# A minibinder against an Alteromonas S16 peptidase

The target is an S16 peptidase from Alteromonas, or possibly a single domain of it, and the binder is a 64-residue miniprotein.

Target sequence: MSQSQVPLFPLSAHLLPEGRMYLRIFEPRYIRMVKQACAENTGFVMCMLNAKGDKSANEHIYPIGTFAHVVDFDLMDDGLLGIKVAGSHLVEVSNITSESDGLRLGQCTSLSDWPEDIDPKKIAPMDERLKEIFAKYEDISGLYDNPRFNDPLWVLRRWLELLPVDGGLKQQFLQHNDCSKLLNYLNALVP

Starting binder: MKKDVKELLKSILRKLSGDKDFDDEELEEFLDLYIFFLTPPFDADSEEGKKAQKFYDKFIEKIQ

Co-folded model of the target and the binder:
Amino acid sequence: MSQSQVPLFPLSAHLLPEGRMYLRIFEPRYIRMVKQACAENTGFVMCMLNAKGDKSANEHIYPIGTFAHVVDFDLMDDGLLGIKVAGSHLVEVSNITSESDGLRLGQCTSLSDWPEDIDPKKIAPMDERLKEIFAKYEDISGLYDNPRFNDPLWVLRRWLELLPVDGGLKQQFLQHNDCSKLLNYLNALVP
Amino acid sequence: MKKDVKELLKSILRKLSGDKDFDDEELEEFLDLYIFFLTPPFDADSEEGKKAQKFYDKFIEKIQ
Repeated sequence: MSQSQVPLFPLSAHLLPEGRMYLRIFEPRYIRMVKQACAENTGFVMCMLNAKGDKSANEHIYPIGTFAHVVDFDLMDDGLLGIKVAGSHLVEVSNITSESDGLRLGQCTSLSDWPEDIDPKKIAPMDERLKEIFAKYEDISGLYDNPRFNDPLWVLRRWLELLPVDGGLKQQFLQHNDCSKLLNYLNALVP
Repeated sequence: MKKDVKELLKSILRKLSGDKDFDDEELEEFLDLYIFFLTPPFDADSEEGKKAQKFYDKFIEKIQ
């Protein structure tokens, strides 16, 4: 499937596999994208925005993103479209083109999951800290029916989504074949 | 446990920022706006959206 052209949705909020996000869609090109994805039972790539990147060269889109699909939608006042999306897997985007309304399309190659089987004890106490954050912020926890605080990779991804750091740093962690650098970074950061 | 979450997040933000340029009130305001920004990042035309974007840009610039 490496030849498929997939719509790209660059955002400053970041989605990783098994993540959830609620979006309010205003721009006609993205409303069209969402409606078409729902009608065809397809998805789009949630990309990390490089705010300093040259848009004319498509450098505003970091290459690693998350394929996502709509799991709920709601037509809001004033024509806004509210959607809930679910991330499935990482992809690497290349050969970016634009449609006439500016919607970017890219070729996507699926990336393999990290192969690690991490002992849950190695993520203590960041698993407990994440649970506390979810308990405090219902806008985040309400996105999940079955949060998996006992799954180390799930926990690491949720933390990486939450970190208010540039997508470029997140790209560096996602480029590696394993999550050991991310694990060490978060263990040093989260008390 | 819930009463400590803001202090946890402020501790993380201070580490990310190098502990220098944000007082406690600024960090609390950033946390409140950051949660707003993690939902749809889209309502940039609202006063809340403009404020959130300004704080987000300033904070990200400092922790790069």

The site combines helices, loops and an exposed strand. The binder's first helix lies across target Ile133, Tyr137, Trp159 and Leu189, its second and third helices meet the target loop around Pro164, and the stretch between those two reaches target Tyr22 and Arg24.

All structures and binding outcomes here are computed, not measured. Each candidate is made from the template, meaning the best design so far, and compared with it.

## The helices and the Pro164 loop

The first candidate is K2S/I60M. Binder Lys2 only grazes target Lys136, while Ile60, in the third helix, rests against target Pro164, Val165 and Asp166. What the pair does, basically, is leave predicted binding as it was, so the template stays. Ser2 makes no lasting contact, and Met60 covers the same residues as isoleucine, which suggests that either hydrophobic side chain serves.

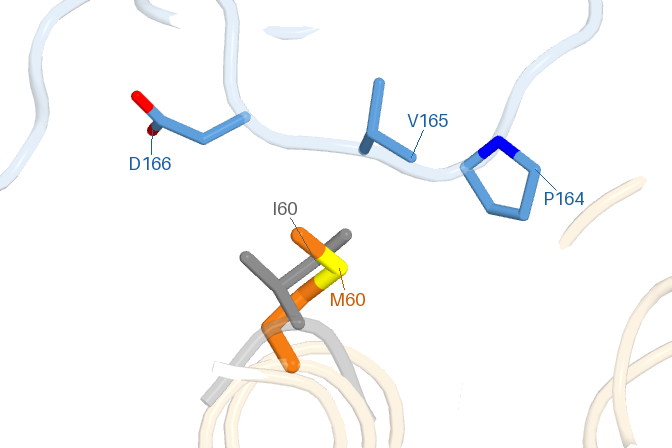
I60M beside target Pro164, Val165 and Asp166, with the old side chain gray, the new one orange and target residues blue. The close-ups each come from a single predicted structure, whose polar contacts are dashed; only those that persist from model to model count as bonds in the text.

F30L shrinks a second-helix residue that leans on target Pro164. Should it be adopted, the target is expected to be held about as tightly, and it is set aside. Leu30 loses steady touch with the target, and binder Leu13 also leaves Pro164. Those contacts may be worth little, or a new one from binder Pro41 to target Leu11 and Ala13 may compensate.

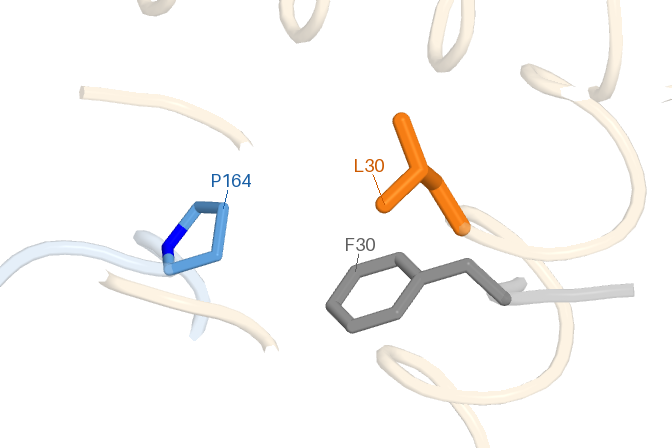
F30L with target Pro164.

F59Y adds a hydroxyl to a third-helix ring that just brushes target Pro164. The modelled interaction keeps roughly the template's strength, and the change is dropped. Tyr59 finds no stable partner, so the position is probably too peripheral for the hydroxyl to matter.

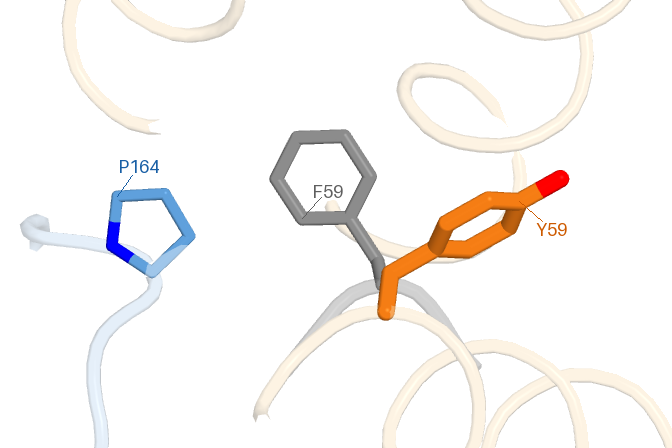
F59Y with target Pro164.

Y34F/I35V trims neighbours in the second helix. Binder Tyr34 hydrogen-bonds to the backbone of target Leu162 and Leu163 and packs against Leu162 and Pro164; Ile35 touches target Tyr137. Honestly, the prediction looks like a wash, and the template stands. Phe34 has no persistent contact and Val35 hardly reaches Tyr137. The contacts don't explain why so much can go at no apparent cost.

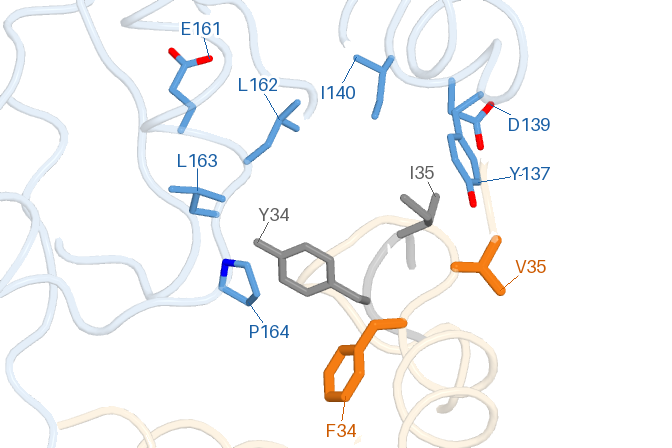
Y34F/I35V with target Tyr137, Leu162, Leu163, Pro164 and their neighbours.

L13R/L38F replaces binder Leu13, which sits on target Pro164, and Leu38, which sits on target Leu162. Predicted binding afterwards is far weaker, and the candidate is discarded. No reliable pose emerges, so there are no new contacts to read. A charge on a greasy surface or a ring in a leucine-sized space could each be responsible.

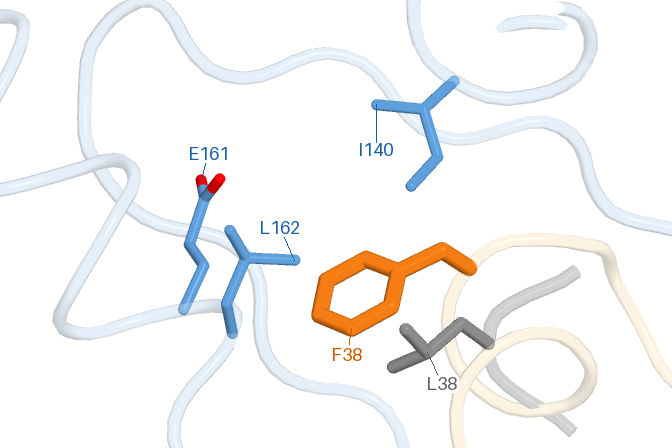
L38F with target Ile140, Glu161 and Leu162.

V5Y enlarges a first-helix residue nestled among target Glu132, Ile133 and Lys136. The takeaway is that predicted binding deteriorates, so Val5 stays. Again the binder cannot be placed with confidence. Plausibly tyrosine is too large for a spot where the helices approach closely.

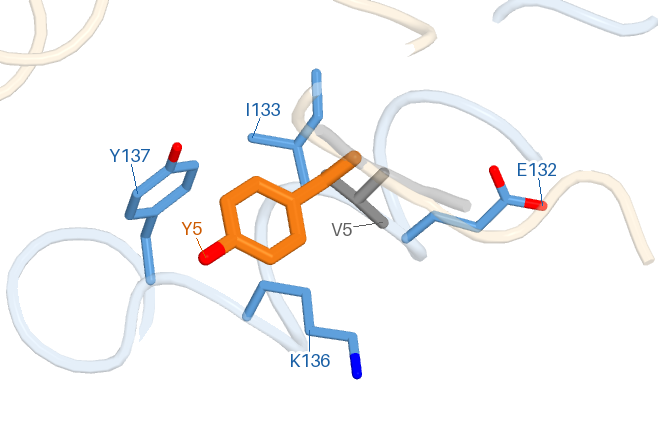
V5Y with target Glu132, Ile133, Lys136 and Tyr137.

## The strand edge and the flanking helices

In P40D/I60M, binder Pro40 starts out against Tyr22 on the target strand, and Ile60 against target Pro164, Val165 and Asp166. What this pair does is boost predicted binding, and it becomes the template. Asp40 forms a salt bridge with target Arg24, taking over from binder Asp43, while Met60 keeps Pro164 and Val165. Binder Pro41 also picks up target Ala13 and Leu23. Since I60M appeared in a neutral candidate, I suspect the aspartate, but this comparison doesn't separate them.

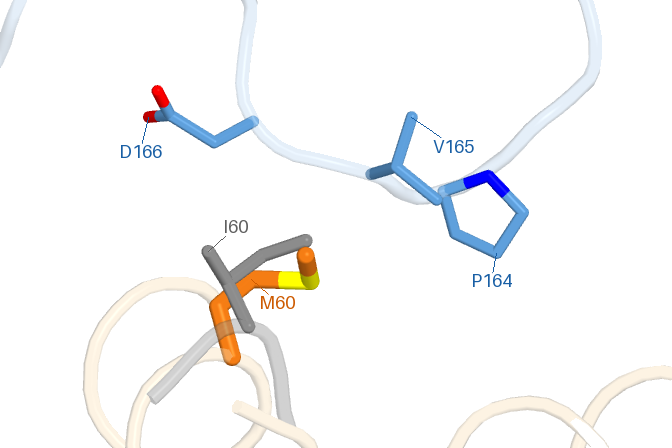
I60M with target Pro164, Val165 and Asp166.

P41S alters the next residue along the binder's strand. Pro41 packs against target Leu11, Ala13 and Leu23, and its backbone hydrogen-bonds to that of Arg24. With serine there, the target is predicted to be held more tightly, and the change is carried forward. Ser41 retains Leu11 and pairs with the backbone of both Tyr22 and Arg24, and binder Thr39 now pairs with Tyr22 as well. Proline has no amide hydrogen to donate, so replacing it probably lets the strands zip together more fully.

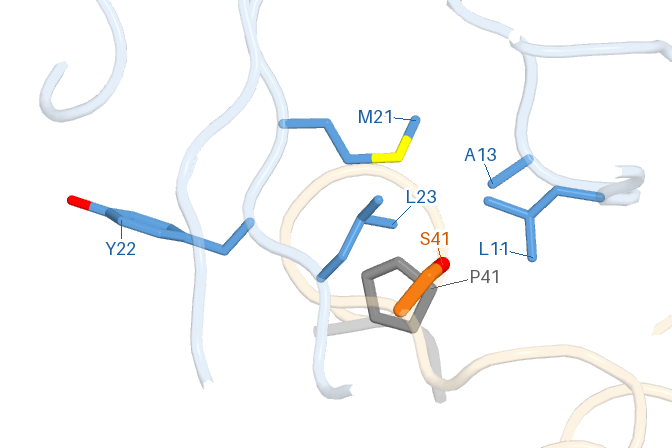
P41S with target Leu11, Ala13, Met21, Tyr22 and Leu23.

K6R changes a first-helix lysine lying against target Lys136. The variant's computed interaction loses strength against the template, so Lys6 remains. Arg6 keeps that contact and adds a hydrogen bond to target Tyr137, but binder Thr39 loses its pairing with target Tyr22, and Ile35 comes off target Ile140. The local gain may be outweighed by poorer seating elsewhere.

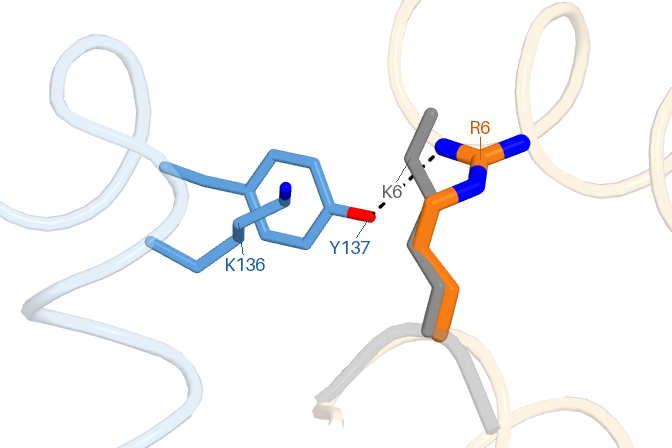
K6R with target Lys136 and Tyr137.

F37M/D40V replaces binder Phe37, which covers target Ser12 and Ala13, and Asp40, which touches target Tyr22 and pairs with the charge of Arg24. Honestly, this looks like a step backward in the prediction, and it is not kept. Met37 scarcely reaches Ala13, and Val40 touches Arg24 without a salt bridge. Either loss could account for the result.

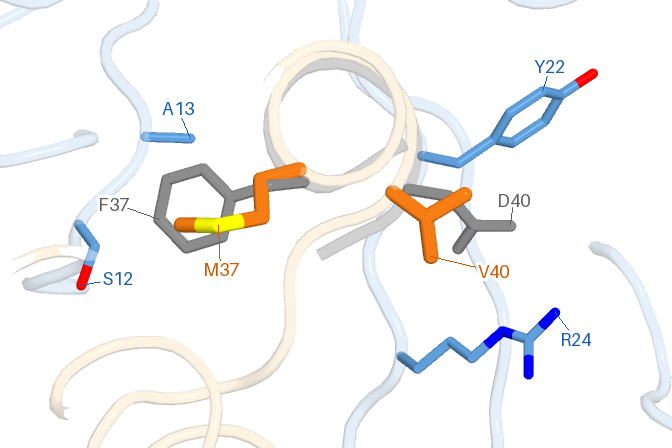
F37M/D40V with target Ser12, Ala13, Tyr22 and Arg24.

L16F/S41D involves both faces of the site. Binder Leu16 fits among target Pro164, Val165 and Leu189, while Ser41 touches target Leu11 and pairs with the target strand. Modelled binding after these changes is much weaker, and the template is unchanged. Without a trustworthy pose I can only guess: the ring may crowd its pocket, or the carboxylate may sit badly beside Leu11.

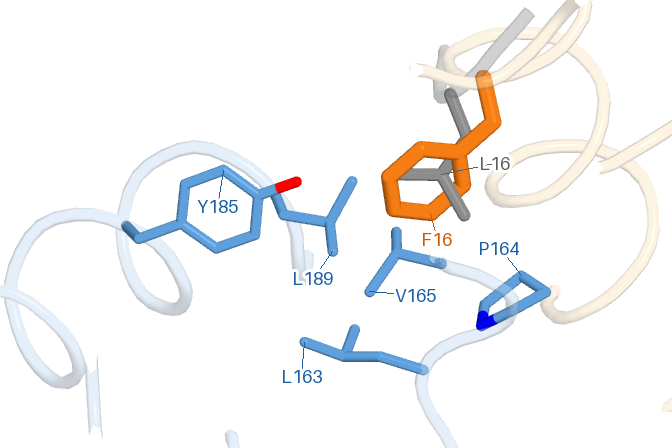
L16F with target Leu163, Pro164, Val165, Tyr185 and Leu189.

Q53V replaces a third-helix glutamine that hydrogen-bonds to target Ser12. Here the takeaway is a decline in predicted binding, so Gln53 stays. Val53 makes only glancing contact with target Ser12 and Leu49. It is likely too short to offer useful packing in exchange for the hydrogen bond.

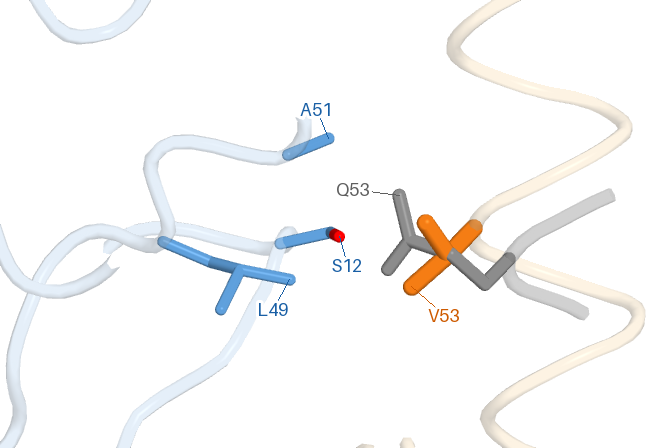
Q53V with target Ser12, Leu49 and Ala51.

F42P swaps out a ring on the binder's strand that lies against target Arg24 and Phe26. What it does is strengthen predicted binding, and it joins the template. Pro42 touches the same residues, and binder Asp40 gains a hydrogen bond to Arg24 involving the backbone. Proline may hold the chain in a shape suited to pairing. Unlike position 41, this position shows no backbone bond to the target, so it can presumably spare the amide hydrogen.

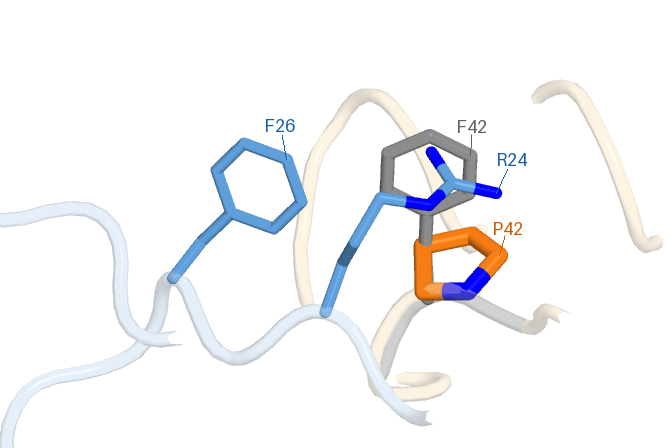
F42P with target Arg24 and Phe26.

## Charges around the interface

D45R reverses a charge in the loop after the binder's strand. Asp45 forms salt bridges with target Arg29 and Lys55, hydrogen-bonds to Tyr30 and touches Glu27. With arginine, the target is expected to be held far more weakly, and the candidate is rejected. Arg45 touches only target Phe26, and binder Thr39 loses its pairing with target Tyr22. The basic patch probably repels the new side chain, unsettling the strand too.

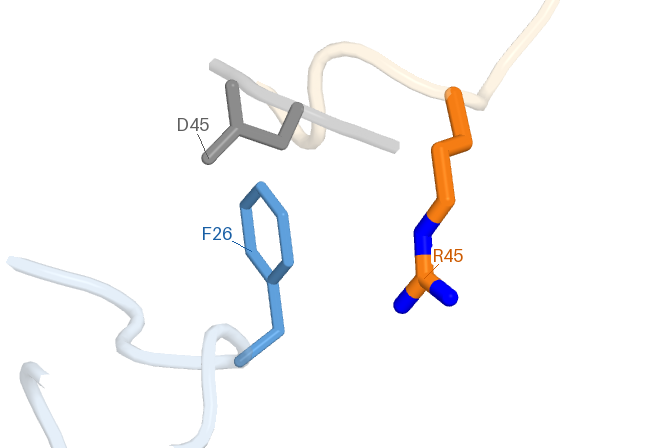
D45R with target Phe26, the old binder laid onto the new pose.

D40I replaces the binder aspartate that rests on target Tyr22 and makes both a salt bridge and a hydrogen bond with Arg24. The modelled interaction loses a great deal of strength, so Asp40 stays. Ile40 merely packs against Arg24, as valine did. This change stands alone, so it is the clearest evidence that the position favours a carboxylate over a branched hydrocarbon.

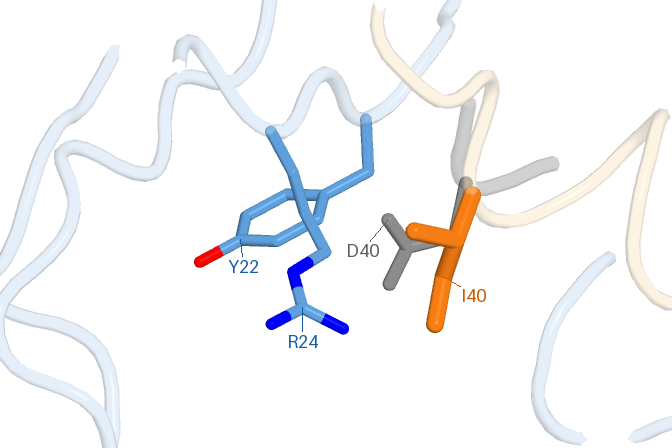
D40I with target Tyr22 and Arg24.

K6R/L8R puts arginines into the first helix. Binder Lys6 now just skims target Tyr137, while Leu8 lies against target Arg129, Ile133 and Pro191. Honestly, the prediction is a long step backward, and the template stands. Arg6 again hydrogen-bonds to Tyr137. Arg8 gains a salt bridge with target Glu132, but loses Ile133 and sits close to the like charge of Arg129. That looks a poor trade, although K6R was already unfavourable on an earlier template and may share the blame.

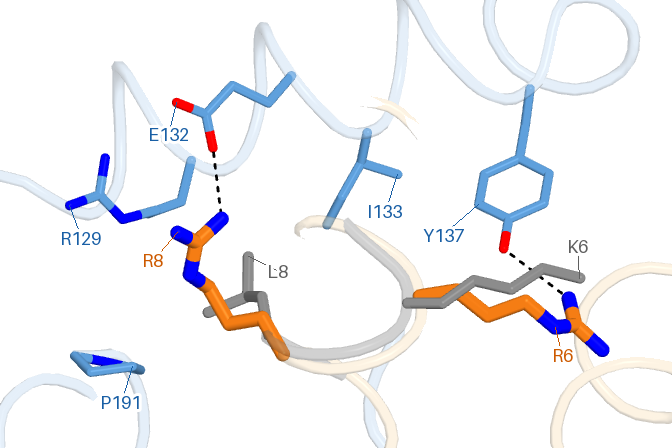
K6R/L8R with target Arg129, Glu132, Ile133, Tyr137 and Pro191.

## What the target wants

The best design carries P40D/P41S/F42P/I60M. It is predicted to bind far better than the starting binder, and its modelled interface is confident.

Final binder: MKKDVKELLKSILRKLSGDKDFDDEELEEFLDLYIFFLTDSPDADSEEGKKAQKFYDKFMEKIQ

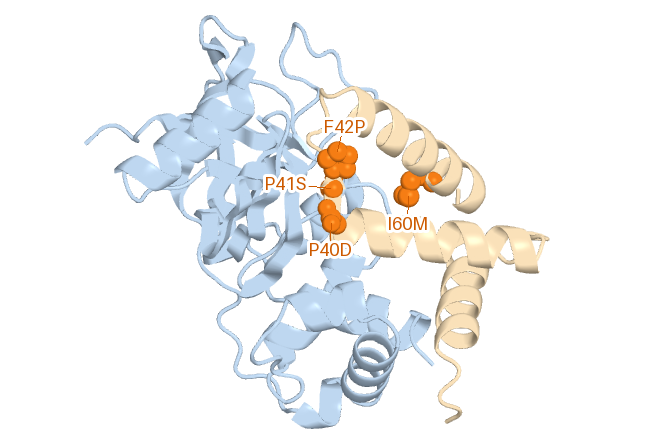
The whole final complex, target pale blue and binder pale orange, with side chains that differ from the start as orange spheres.

The predictions favour a binder that pairs its backbone with target Tyr22 and Arg24. That means aspartate at binder position 40 facing Arg24, a small residue with a free amide hydrogen at 41, as in serine, and proline at 42 against target Phe26. Beyond the strand, they favour Asp45 beside target Arg29 and Lys55, and a hydrogen-bonding Gln53 at target Ser12.

On the helical face, they favour keeping the aliphatic side chains of binder Val5, Leu8, Leu9, Ile12, Leu13, Leu16 and Leu38, which cover the surface from target Ile133 to Pro164 and Leu189. Of these, only Val5 was changed alone, and Leu9 and Ile12 were never varied. Binder positions 2, 30, 34, 35, 59 and 60 appear tolerant of the modest substitutions tried.

The predictions argue against a hydrophobic residue at 40, a positive charge at 45, a bulky ring at 5 and arginine at 6. Less certainly, they also disfavour rings or charges in place of the interface leucines. A new hydrogen bond or salt bridge is not enough in itself, since candidates that gained one while loosening the strand pairing were predicted to bind more weakly.